Nanobody design against a luciferase-like protein from Ktedonobacteria

Target, a luciferase-like protein or possibly one domain of it: MVRMKYGFVLLGNDKQVVELAQEAEAAGWDAIFLPDDYGSAWLRLAAIAMKTERIRLGTMLTPLPQHHPWTVAAQAATLDHLSNGRVILAAGLGVLELDKFGLQENRKRAQMLDEGLDLLSLWWQGTSMRELTYQGRHYQLAEMAADVSWPTHKPLQQPRIPIWVVGGEKASQVRRSARWDGALMHGSPEEIRQRRAMIEAQRIDSVPLEYIVEGETPGNDPEQARAITQAYAEAGATWWIESMWEEKDRGYDIRERIRMGPPGGVQVR

Starting nanobody, numbered sequentially along the chain: DVQLQASGGGSVQAGGSLRLSCVASQNISTFKLVGWYRQVPGSQRERVALILYGEKYYAGSVEGRFTISRDNAKNSIYLQMNNLKPEDSAVYYCRAMQYNDYWGQGTQVTVSS

The predicted pose of the binder on its target:
């Protein structure tokens, strides 16, 4: 039986998240994730990469339509080298309340997400800048006449940095989920089972897809924490991401929860 | 899919109070954003209050008078509106987002002088 992987969304100021990541690694978490607000997560993840050895590093979530995809591609590839191949890129549409910066005006953000993901994949092939071409509805890269032949930034991980994408019930969302490396899902265990079945019906190859669920477990009740995540694992989830988004009195803070370790106990490394 | 049902609107005299409720059809306890927006006919929808990454934010025009809250046991988002003014009259919409963006149908608030 494949063991579920456990991640943690880190919340804190810039220096605190580095310390929390080290503690998460020591406590046996498989990955940490940072919210990506305007791209600032990449610098904090670079600091984390230099202070950790094994834990995976990701965003939750990169709002890809809000950035130039080649900037994200370069940042992720750089981080992948700094971390010795520990990067996960989780991409979504972005949070609209920051639209004062003009980011909300593009109502076709789902199309921009799909084209942006195409561009990440192309960029990561290490193709010469001159020969890198793309023709989409939102992004166009023409072949250059100038002698600009240096390669794009190729990541360490092969065939690519894992790309997780936001999922949903719409046919286009199911197709997107089936095309990349992981699907971020929301729902009950039964809804997760159904969503996974829809996605698997559209996959062509046998390469395993990650199925990711965010939630919160009681850190001071390991048996209940394991029971919650086991229900999702039995429904077909492959990752549980512990997330303490809600402000409430739990009797412990985020650091204490991290130190208690992932649901299901300490893992042999 | 998440369905949001907004309620609690109505007519009230200036200086009065109303409490808006928004009930989700599914558990939204892990949603990164919950909020309330309002719209007057002919204008763009504007932010009133939100909880984003656990932090509360308010429009300047309502700060100190309105309080956003959530009750995850009831899958509910609330807006307590005190000391209401005529300029607060609008259709109020709740919003919730984790990966996808969900909106309620709206509830009318009318504040008379």
């Amino acid at each position: 039986m494949v063991r579920m992987k456990y991640g943690f969304v880190l919340l804190g100021n810039d220096k605190q998240v580095v310390e929390l990541a080290q503690e998460a690694e020591a406590a046996g978490w498989d990955a940490i994730f940072l919210p990506d607000d305007y791209g600032s997560a990449w610098l904090r993840l670079a600091a984390i990469a230099m202070k950790t050895e094994r834990i995976r590093l990701g965003t939750m979530l990169t709002p890809l339509p809000q950035h130039h995809p080649w900037t994200v591609a370069a940042q992720a590839a750089t981080l992948d080298h700094l971390s010795n191949g520990r990067v996960i890129l989780a991409a979504g549409l972005g949070v609209l309340e920051l639209d004062k910066f003009g980011l909300q005006e593009n109502r076709k953000r789902a199309q921009m997400l799909d084209e942006g993901l195409d561009l990440l994949s192309l960029w990561w092939q290490g193709t010469s800048m001159r020969e890198l071409t793309y023709q989409g509805r939102h992004y166009q890269l023409a072949e250059m006449a100038a002698d600009v032949s240096w390669p794009t930034h190729k990541p360490l991980q092969q065939p690519r940095i894992p790309i997780w994408v936001v999922g949903g019930e719409k046919a286009s969302q199911v197709r997107r989920s089936a095309r990349w490396d992981g699907a971020l899902m929301h729902g009950s265990p039964e809804e997760i089972r159904q969503r996974r079945a829809m996605i698997e019906a559209q996959r062509i190859d046998s390469v395993p897809l990650e199925y990711i669920v965010e939630g919160e477990t009681p850190g001071n009740d390991p048996e209940q924490a394991r029971a919650i995540t086991q229900a999702y694992a039995e429904a077909g989830a492959t990752w549980w991401i512990e997330s303490m988004w809600e402000e409430k009195d739990r009797g412990y803070d985020i650091r204490e929860r991290i130190r208690m370790g992932p649901p299901g106990g300490v893992q042999v490394r | 899919d998440v369905q949001l049902q907004a309620s609690g609107g109505g007519s009230v005299q200036a200086g009065g109070s109303l409490r808006l409720s928004c009930v989700a059809s599914q558990n939204i306890s892990t949603f990164k954003l919950v909020g309330w927006y309002r719209q007057v006919p002919g204008s763009q929808r504007e932010r009133v209050a939100l909880i984003l990454y656990g932090e509360k934010y308010y429009a300047g025009s309502v700060e100190g008078r309105f309080t956003i809250s959530r009750d995850n046991a009831k899958n509910s988002i609330y807006l307590q509106m005190n000391n209401l003014k005529p300029e607060d009259s609008a259709v109020y919409y709740c919003r919730a987002m984790q990966y996808n963006d969900y909106w309620g149908q709206g509830t009318q608030v009318t504040v008379s002088s």

Nothing here was measured in an experiment; all structures and binding effects are computational predictions.

Trial 1. What does Tyr53Ser + Asn100Pro, in the binder's CDR2 and CDR3, do to the starting design?

Result: Predicted affinity decreases sharply, and the starting design stays. Binder Tyr53 had packed against target Pro35 and Trp245, while Asn100 had hydrogen-bonded to target Gln173 and the Gly167 backbone. Serine lacks the ring and proline the amide, but the variant cannot be placed reliably, and neither change can be singled out.

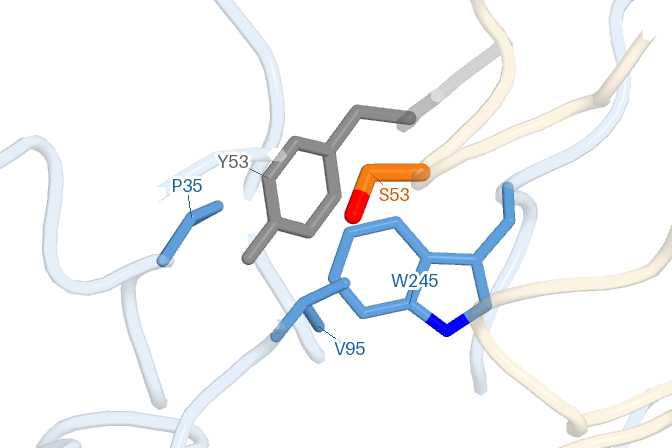
Tyr53Ser with target Pro35, Val95 and Trp245, showing the old side chain in gray, the new one in orange and target residues in blue. In every panel, a dashed line is a polar contact in that particular model; the text goes by what most predictions agree on, which may be fewer bonds.

Trial 2. How does the binder fare with Tyr99Gly in CDR3?

Result: It is predicted to bind far more weakly, so the change is dropped. The tyrosine had rested against target Leu61, Val166, Leu184 and Met185 and hydrogen-bonded to Glu214. The variant's position is uncertain, but removing the side chain probably leaves a largely hydrophobic pocket empty.

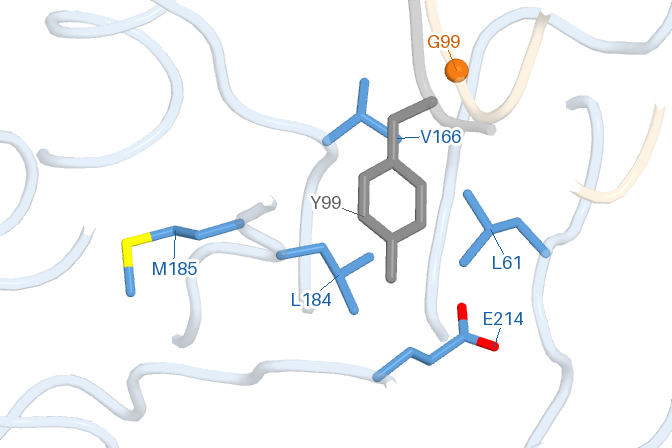
Tyr99Gly laid onto the earlier design's pose, with target Leu61, Val166, Leu184, Met185 and Glu214.

Trial 3. What follows from Lys32Trp + Asn100Leu, in CDR1 and CDR3?

Result: The pair is predicted to be harmful and is set aside. Binder Lys32 had lain against target Met60 and Trp245 and hydrogen-bonded to the Met60 backbone. Tryptophan brings bulk without charge, and leucine cannot make the hydrogen bonds of binder Asn100. Either could matter, and there is no dependable model of the complex to consult.

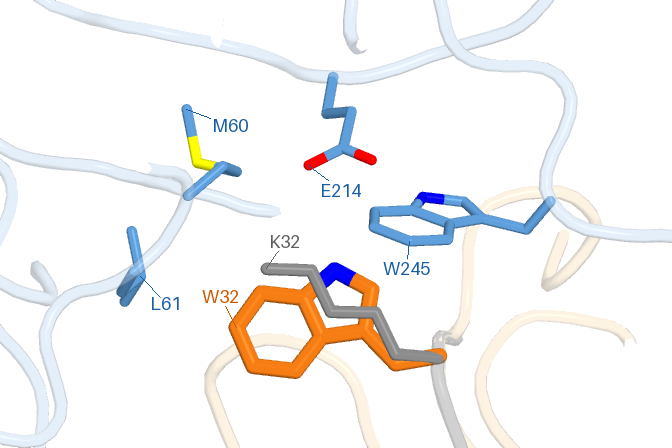
Lys32Trp with target Met60, Leu61, Glu214 and Trp245.

Trial 4. What is the effect of Asn27Arg in CDR1?

Result: Predicted affinity increases, making this the best design so far. The asparagine had no lasting contact with the target. Arginine hydrogen-bonds to target Tyr232 and the backbone of Glu214, which lies in a strand. Its reach seems to outweigh the loss of the bond between binder Lys32 and the target's Met60 backbone.

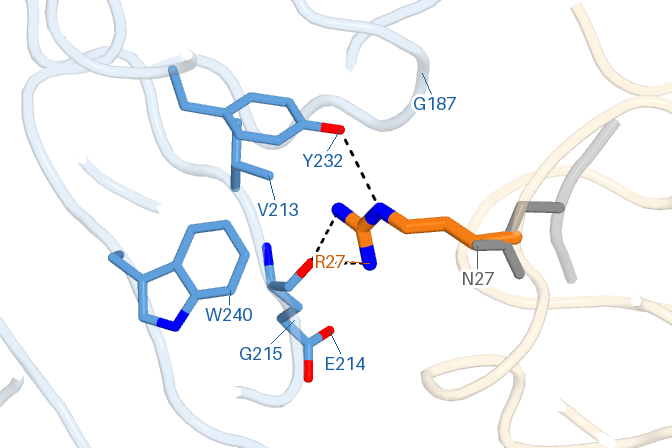
Asn27Arg with target Gly187, Glu214, Gly215 and Tyr232.

Trial 5. What happens with Arg27Ser at the same position?

Result: The binder is predicted to bind more weakly, and Arg27 stays. The bonds to target Glu214 and Tyr232 give way to one from the serine's backbone to target His186. Binder Asp1 and Gln26 gain hydrogen bonds, apparently without compensating. Like asparagine, serine is probably too short for this site.

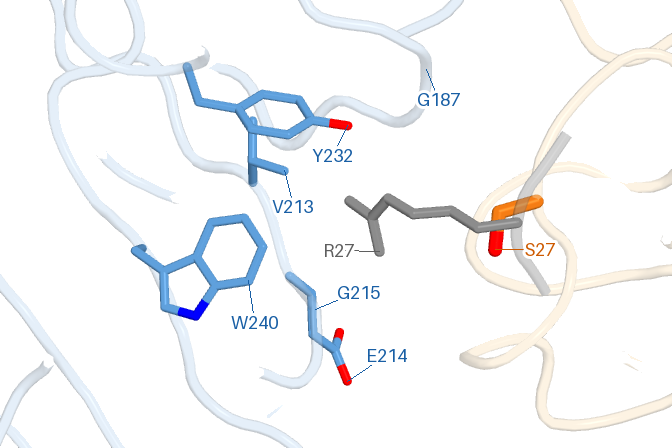
Arg27Ser with target Gly187, Glu214, Gly215 and Tyr232.

Trial 6. How does Gln26Arg + Thr30Arg, both in CDR1, compare with the best design so far?

Result: Predicted affinity decreases greatly, and neither change is kept. Binder Gln26 had hydrogen-bonded to target Glu191. Thr30 had fitted against target Glu214 and Gly215, its backbone bonding to Trp245. Long, charged side chains may crowd this loop, but no trustworthy placement emerges to show which is responsible.

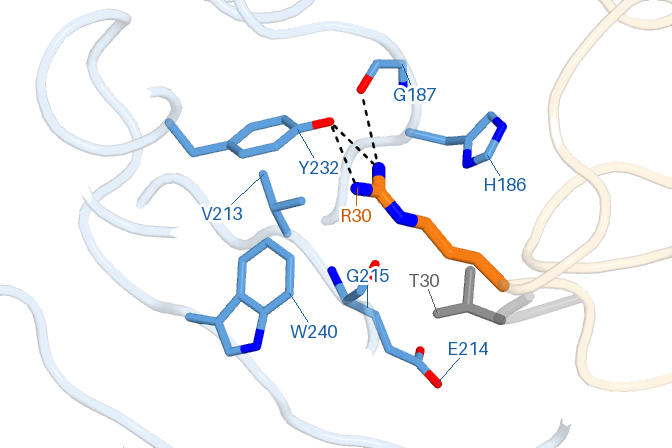
Thr30Arg with target His186, Glu214, Gly215 and Tyr232.

Trial 7. What does Lys32Arg do in CDR1?

Result: The change is predicted to be helpful and joins Arg27 in the best design so far. Lysine packed against target Trp245; arginine does so too and adds a salt bridge to target Glu214. Binder Thr30 loses its backbone bond to that tryptophan. The charge is unchanged, so the benefit probably comes from arginine's longer reach and broader tip.

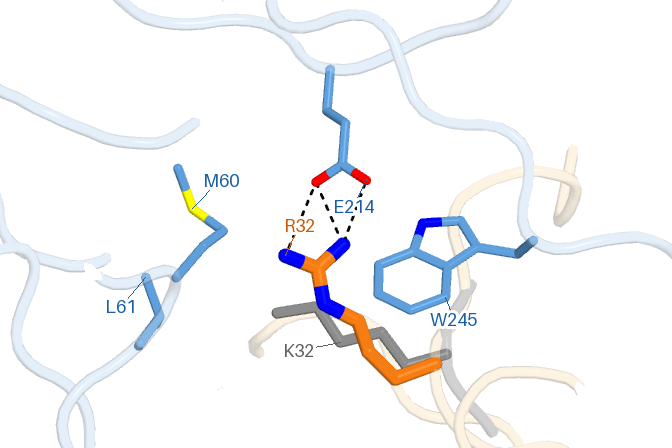
Lys32Arg with target Met60, Leu61, Glu214 and Trp245.

Trial 8. What comes of Asn100Tyr in CDR3?

Result: It is predicted to be harmless but no real help, so Asn100 stays. The asparagine hydrogen-bonded to target Gln173. Tyrosine instead packs against target Leu93, Val166, Gly167 and Gln173 and bonds to Arg176 and the Val166 backbone. The contacts alone do not explain why this broader footprint brings no predicted gain.

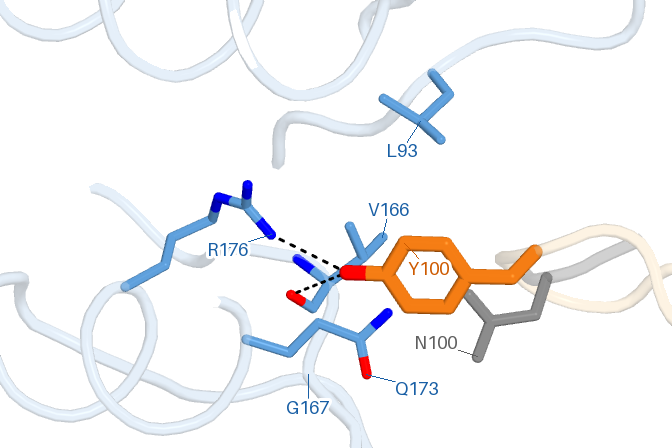
Asn100Tyr with target Leu93, Val166, Gly167, Gln173 and Arg176.

Trial 9. How does the binder respond to Tyr99Arg in CDR3?

Result: It is predicted to bind much more weakly, and Tyr99 is retained. The ring had packed against target Leu61, Val166 and Leu184, with a hydrogen bond to Glu214. Arginine might pair with that glutamate, yet the variant finds no convincing position. Together with the glycine trial, this suggests the pocket needs a large, uncharged side chain.

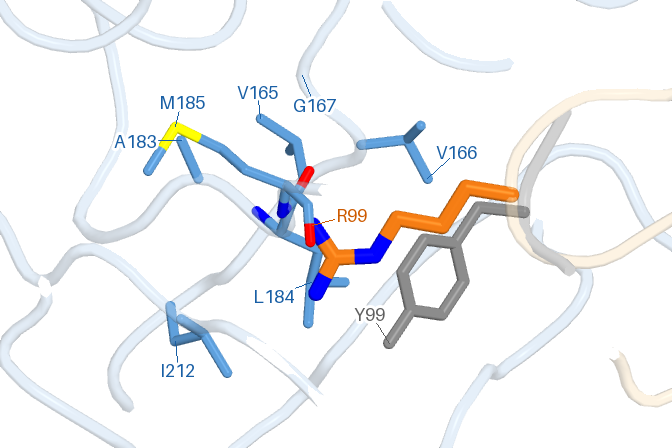
Tyr99Arg laid onto the earlier design's pose, with target Val166, Gly167, Leu184 and Met185.

Trial 10. What is the outcome of Gln26Tyr + Met97Gln, in CDR1 and CDR3?

Result: Predicted affinity increases, and both changes enter the best design so far. Binder Gln26 had touched target Gly187 and bonded to Glu191. Tyrosine lies along the target's loop at His186, Gly187 and Ser188 and hydrogen-bonds to Tyr232. Binder Met97 had packed on target Val95, whereas glutamine only brushes Gly94, Val95 and Leu96. The ring is a plausible source of the gain, but neither change is tested alone.

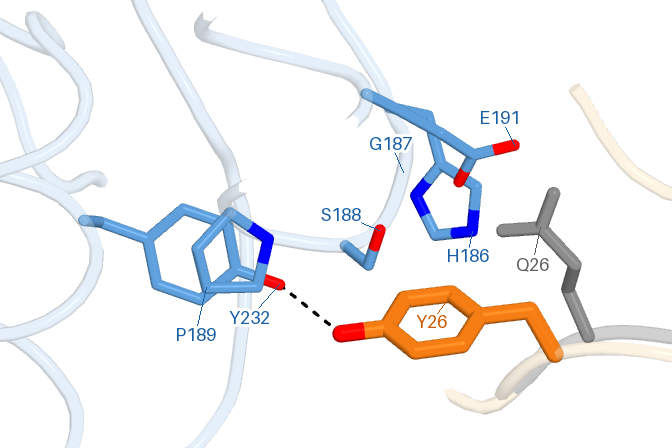
Gln26Tyr with target His186, Gly187, Ser188, Glu191 and Tyr232.

Trial 11. What does Tyr53Val do in CDR2?

Result: The change is predicted to be very harmful and is discarded. Valine still touches target Trp245, as tyrosine did. Elsewhere, binder Tyr26 leaves target Ser188 and binder Arg27 lets go of target His186, while new polar contacts form, including a salt bridge from binder Arg32 to target Asp37. The larger ring may help seat the whole binder, though the local contacts do not show this.

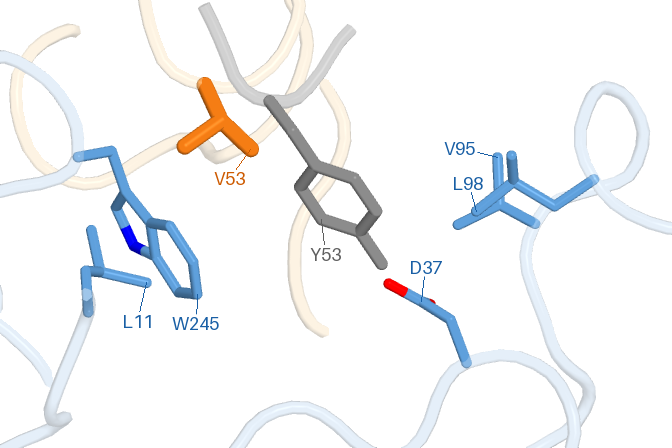
Tyr53Val with target Asp37, Val95, Leu98 and Trp245.

Trial 12. What does Asn100Tyr do now that the binder carries Tyr26 and Gln97?

Result: Predicted affinity decreases steeply, so Asn100 remains. The asparagine had bonded to target Gln173 and the Gly167 backbone. Tyrosine makes much the same contacts as in trial 8, adding a bond to that backbone. However, binder Tyr26 loses target Ser188 and Tyr232, and binder Arg27 stops packing on target His186, though it bonds to Tyr232. The bulky ring may conflict with the new CDR1 arrangement, so a change tolerated in one design need not suit the next.

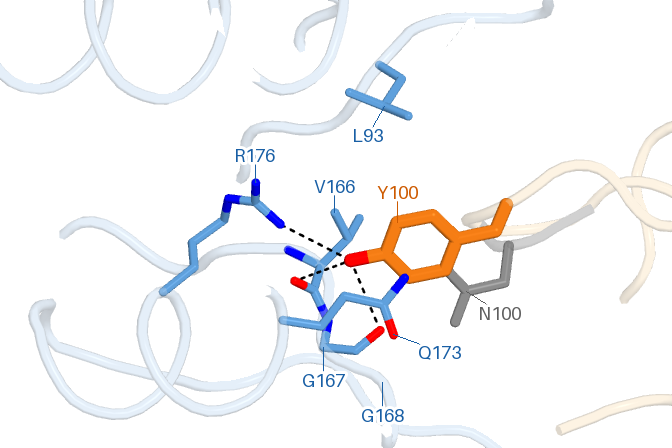
Asn100Tyr with target Leu93, Val166, Gly167, Gln173 and Arg176.

Trial 13. What is the effect of Gln98Asn in CDR3?

Result: The binder is predicted to bind far more weakly, and Gln98 stays. Glutamine had both packed against and hydrogen-bonded to target His186. Asparagine offers the same amide on a chain one carbon shorter and may fall short, although the variant's placement is too uncertain to confirm it.

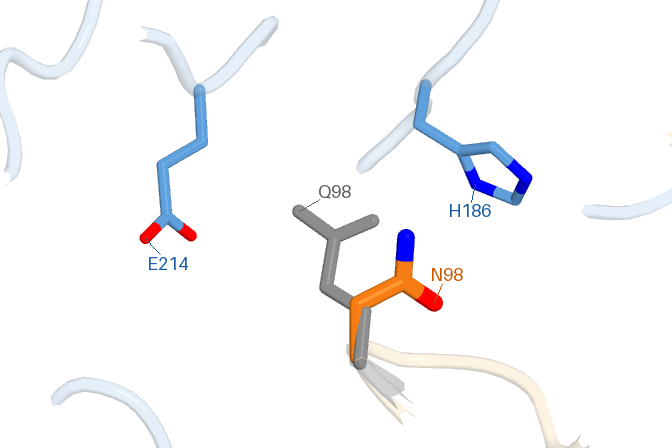
Gln98Asn with target His186 and Glu214.

Trial 14. How does Ser29Asn in CDR1 fare?

Result: This variant is predicted to bind more tightly and becomes the best design so far. Serine only grazed target Trp245 and Glu246, and asparagine grazes those and Glu216. Binder Arg32 loses a bond to the target's Met60 backbone, and binder Leu33 loses contact with target Glu97. These contacts do not account for the gain.

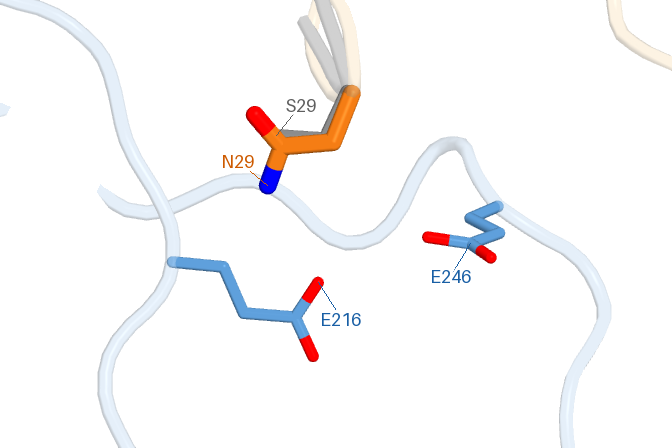
Ser29Asn with target Glu216 and Glu246.

Trial 15. What happens when Arg27Asn + Arg32Lys restores these starting residues in CDR1?

Result: Predicted affinity decreases markedly, and both arginines stay. At binder position 27, asparagine keeps the backbone bond to target His186 but loses the packing there and the bond to the Glu214 backbone. Binder Lys32 still packs on target Trp245 and bonds to the Met60 backbone, but the salt bridge to Glu214 is gone. Binder Asp1 also loses its backbone bond to target His186.

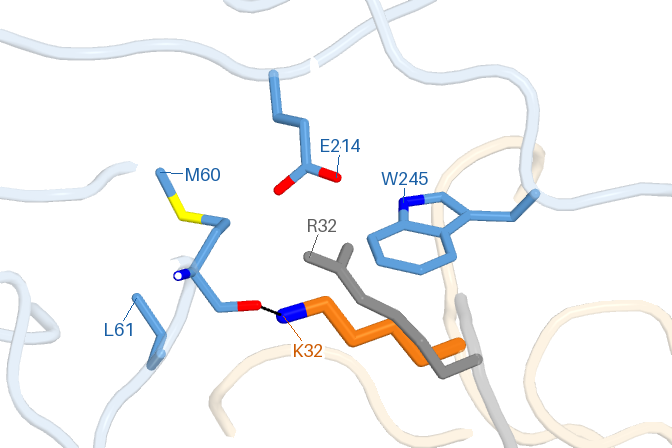
Arg32Lys with target Met60, Leu61, Glu214 and Trp245.

Trial 16. What does Arg32Lys do on its own?

Result: It is predicted to be harmful, though less so than the pair, and is not kept. Packing on target Trp245 survives, but the Glu214 salt bridge disappears, and a new bond from binder Gln97 to the target's Gly94 backbone evidently does not replace it. Comparison with trial 15 suggests that each arginine contributes.

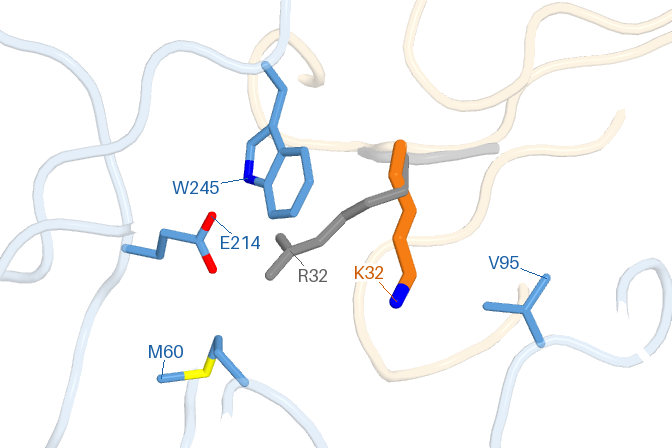
Arg32Lys with target Met60, Val95, Glu214 and Trp245.

Trial 17. What follows from Tyr26Arg + Arg95Gln, in CDR1 and CDR3?

Result: The variant is predicted to bind much more weakly and is dropped. Binder Arg26 trades the tyrosine's contacts with target His186, Gly187, Ser188 and Tyr232 for a salt bridge to Glu191, close to the like charge of target Arg195. Binder position 95 only skims the target, at Val95 before and Leu96 after. The binder shifts, and its Asp1 and Arg27 lose hold of target His186. Losing the ring is a plausible cause, but the changes are not separated.

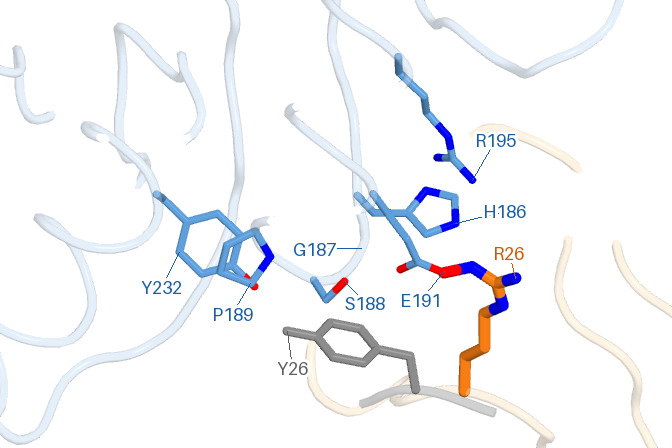
Tyr26Arg with target His186, Gly187, Ser188, Glu191, Arg195 and Tyr232.

The best design overall comes from trial 14 and carries Gln26Tyr + Asn27Arg + Ser29Asn + Lys32Arg + Met97Gln. It is predicted to bind far more tightly than the starting nanobody, with a confidently modelled interface.

Final sequence: DVQLQASGGGSVQAGGSLRLSCVASYRINTFRLVGWYRQVPGSQRERVALILYGEKYYAGSVEGRFTISRDNAKNSIYLQMNNLKPEDSAVYYCRAQQYNDYWGQGTQVTVSS

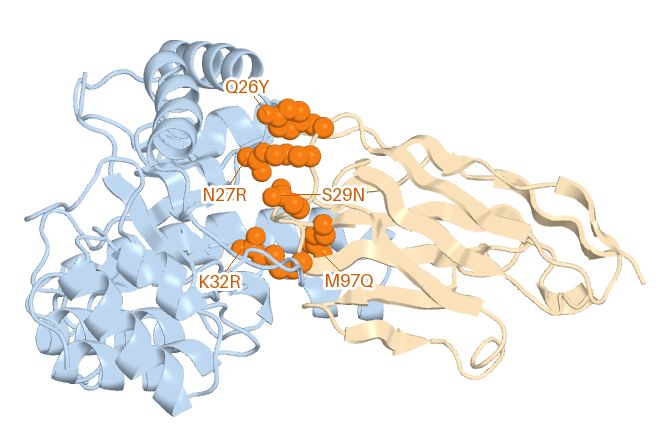
The whole final complex, with the target in pale blue, the binder in pale orange and side chains that differ from the start as orange spheres.

The predictions favor a binder that gathers around target His186, Glu214 and Trp245 and fills the hydrophobic pocket formed by Leu61, Val166 and Leu184. Tyrosine at binder position 99 suits that pocket, supplying a ring and a hydrogen bond to target Glu214. Arginines at binder positions 27 and 32 reach the same glutamate's backbone and side chain, respectively. Target His186 is best met by binder Gln98 and apparently Tyr26, and target Trp245 by the ring of binder Tyr53. Asparagine is the safest choice tried at binder position 100. Asn29 is favored for unclear reasons, and Gln97 has no separate evidence of benefit.

The predictions argue against shorter side chains at binder positions 27, 32, 53 and 98, glycine or arginine at 99, and tyrosine at 100 alongside Tyr26 and Gln97. Both pairs containing binder Arg26 also fare poorly. Above all, they favor preserving the CDR1 contacts along the target's His186 loop, since new contacts elsewhere repeatedly fail to make up for their loss.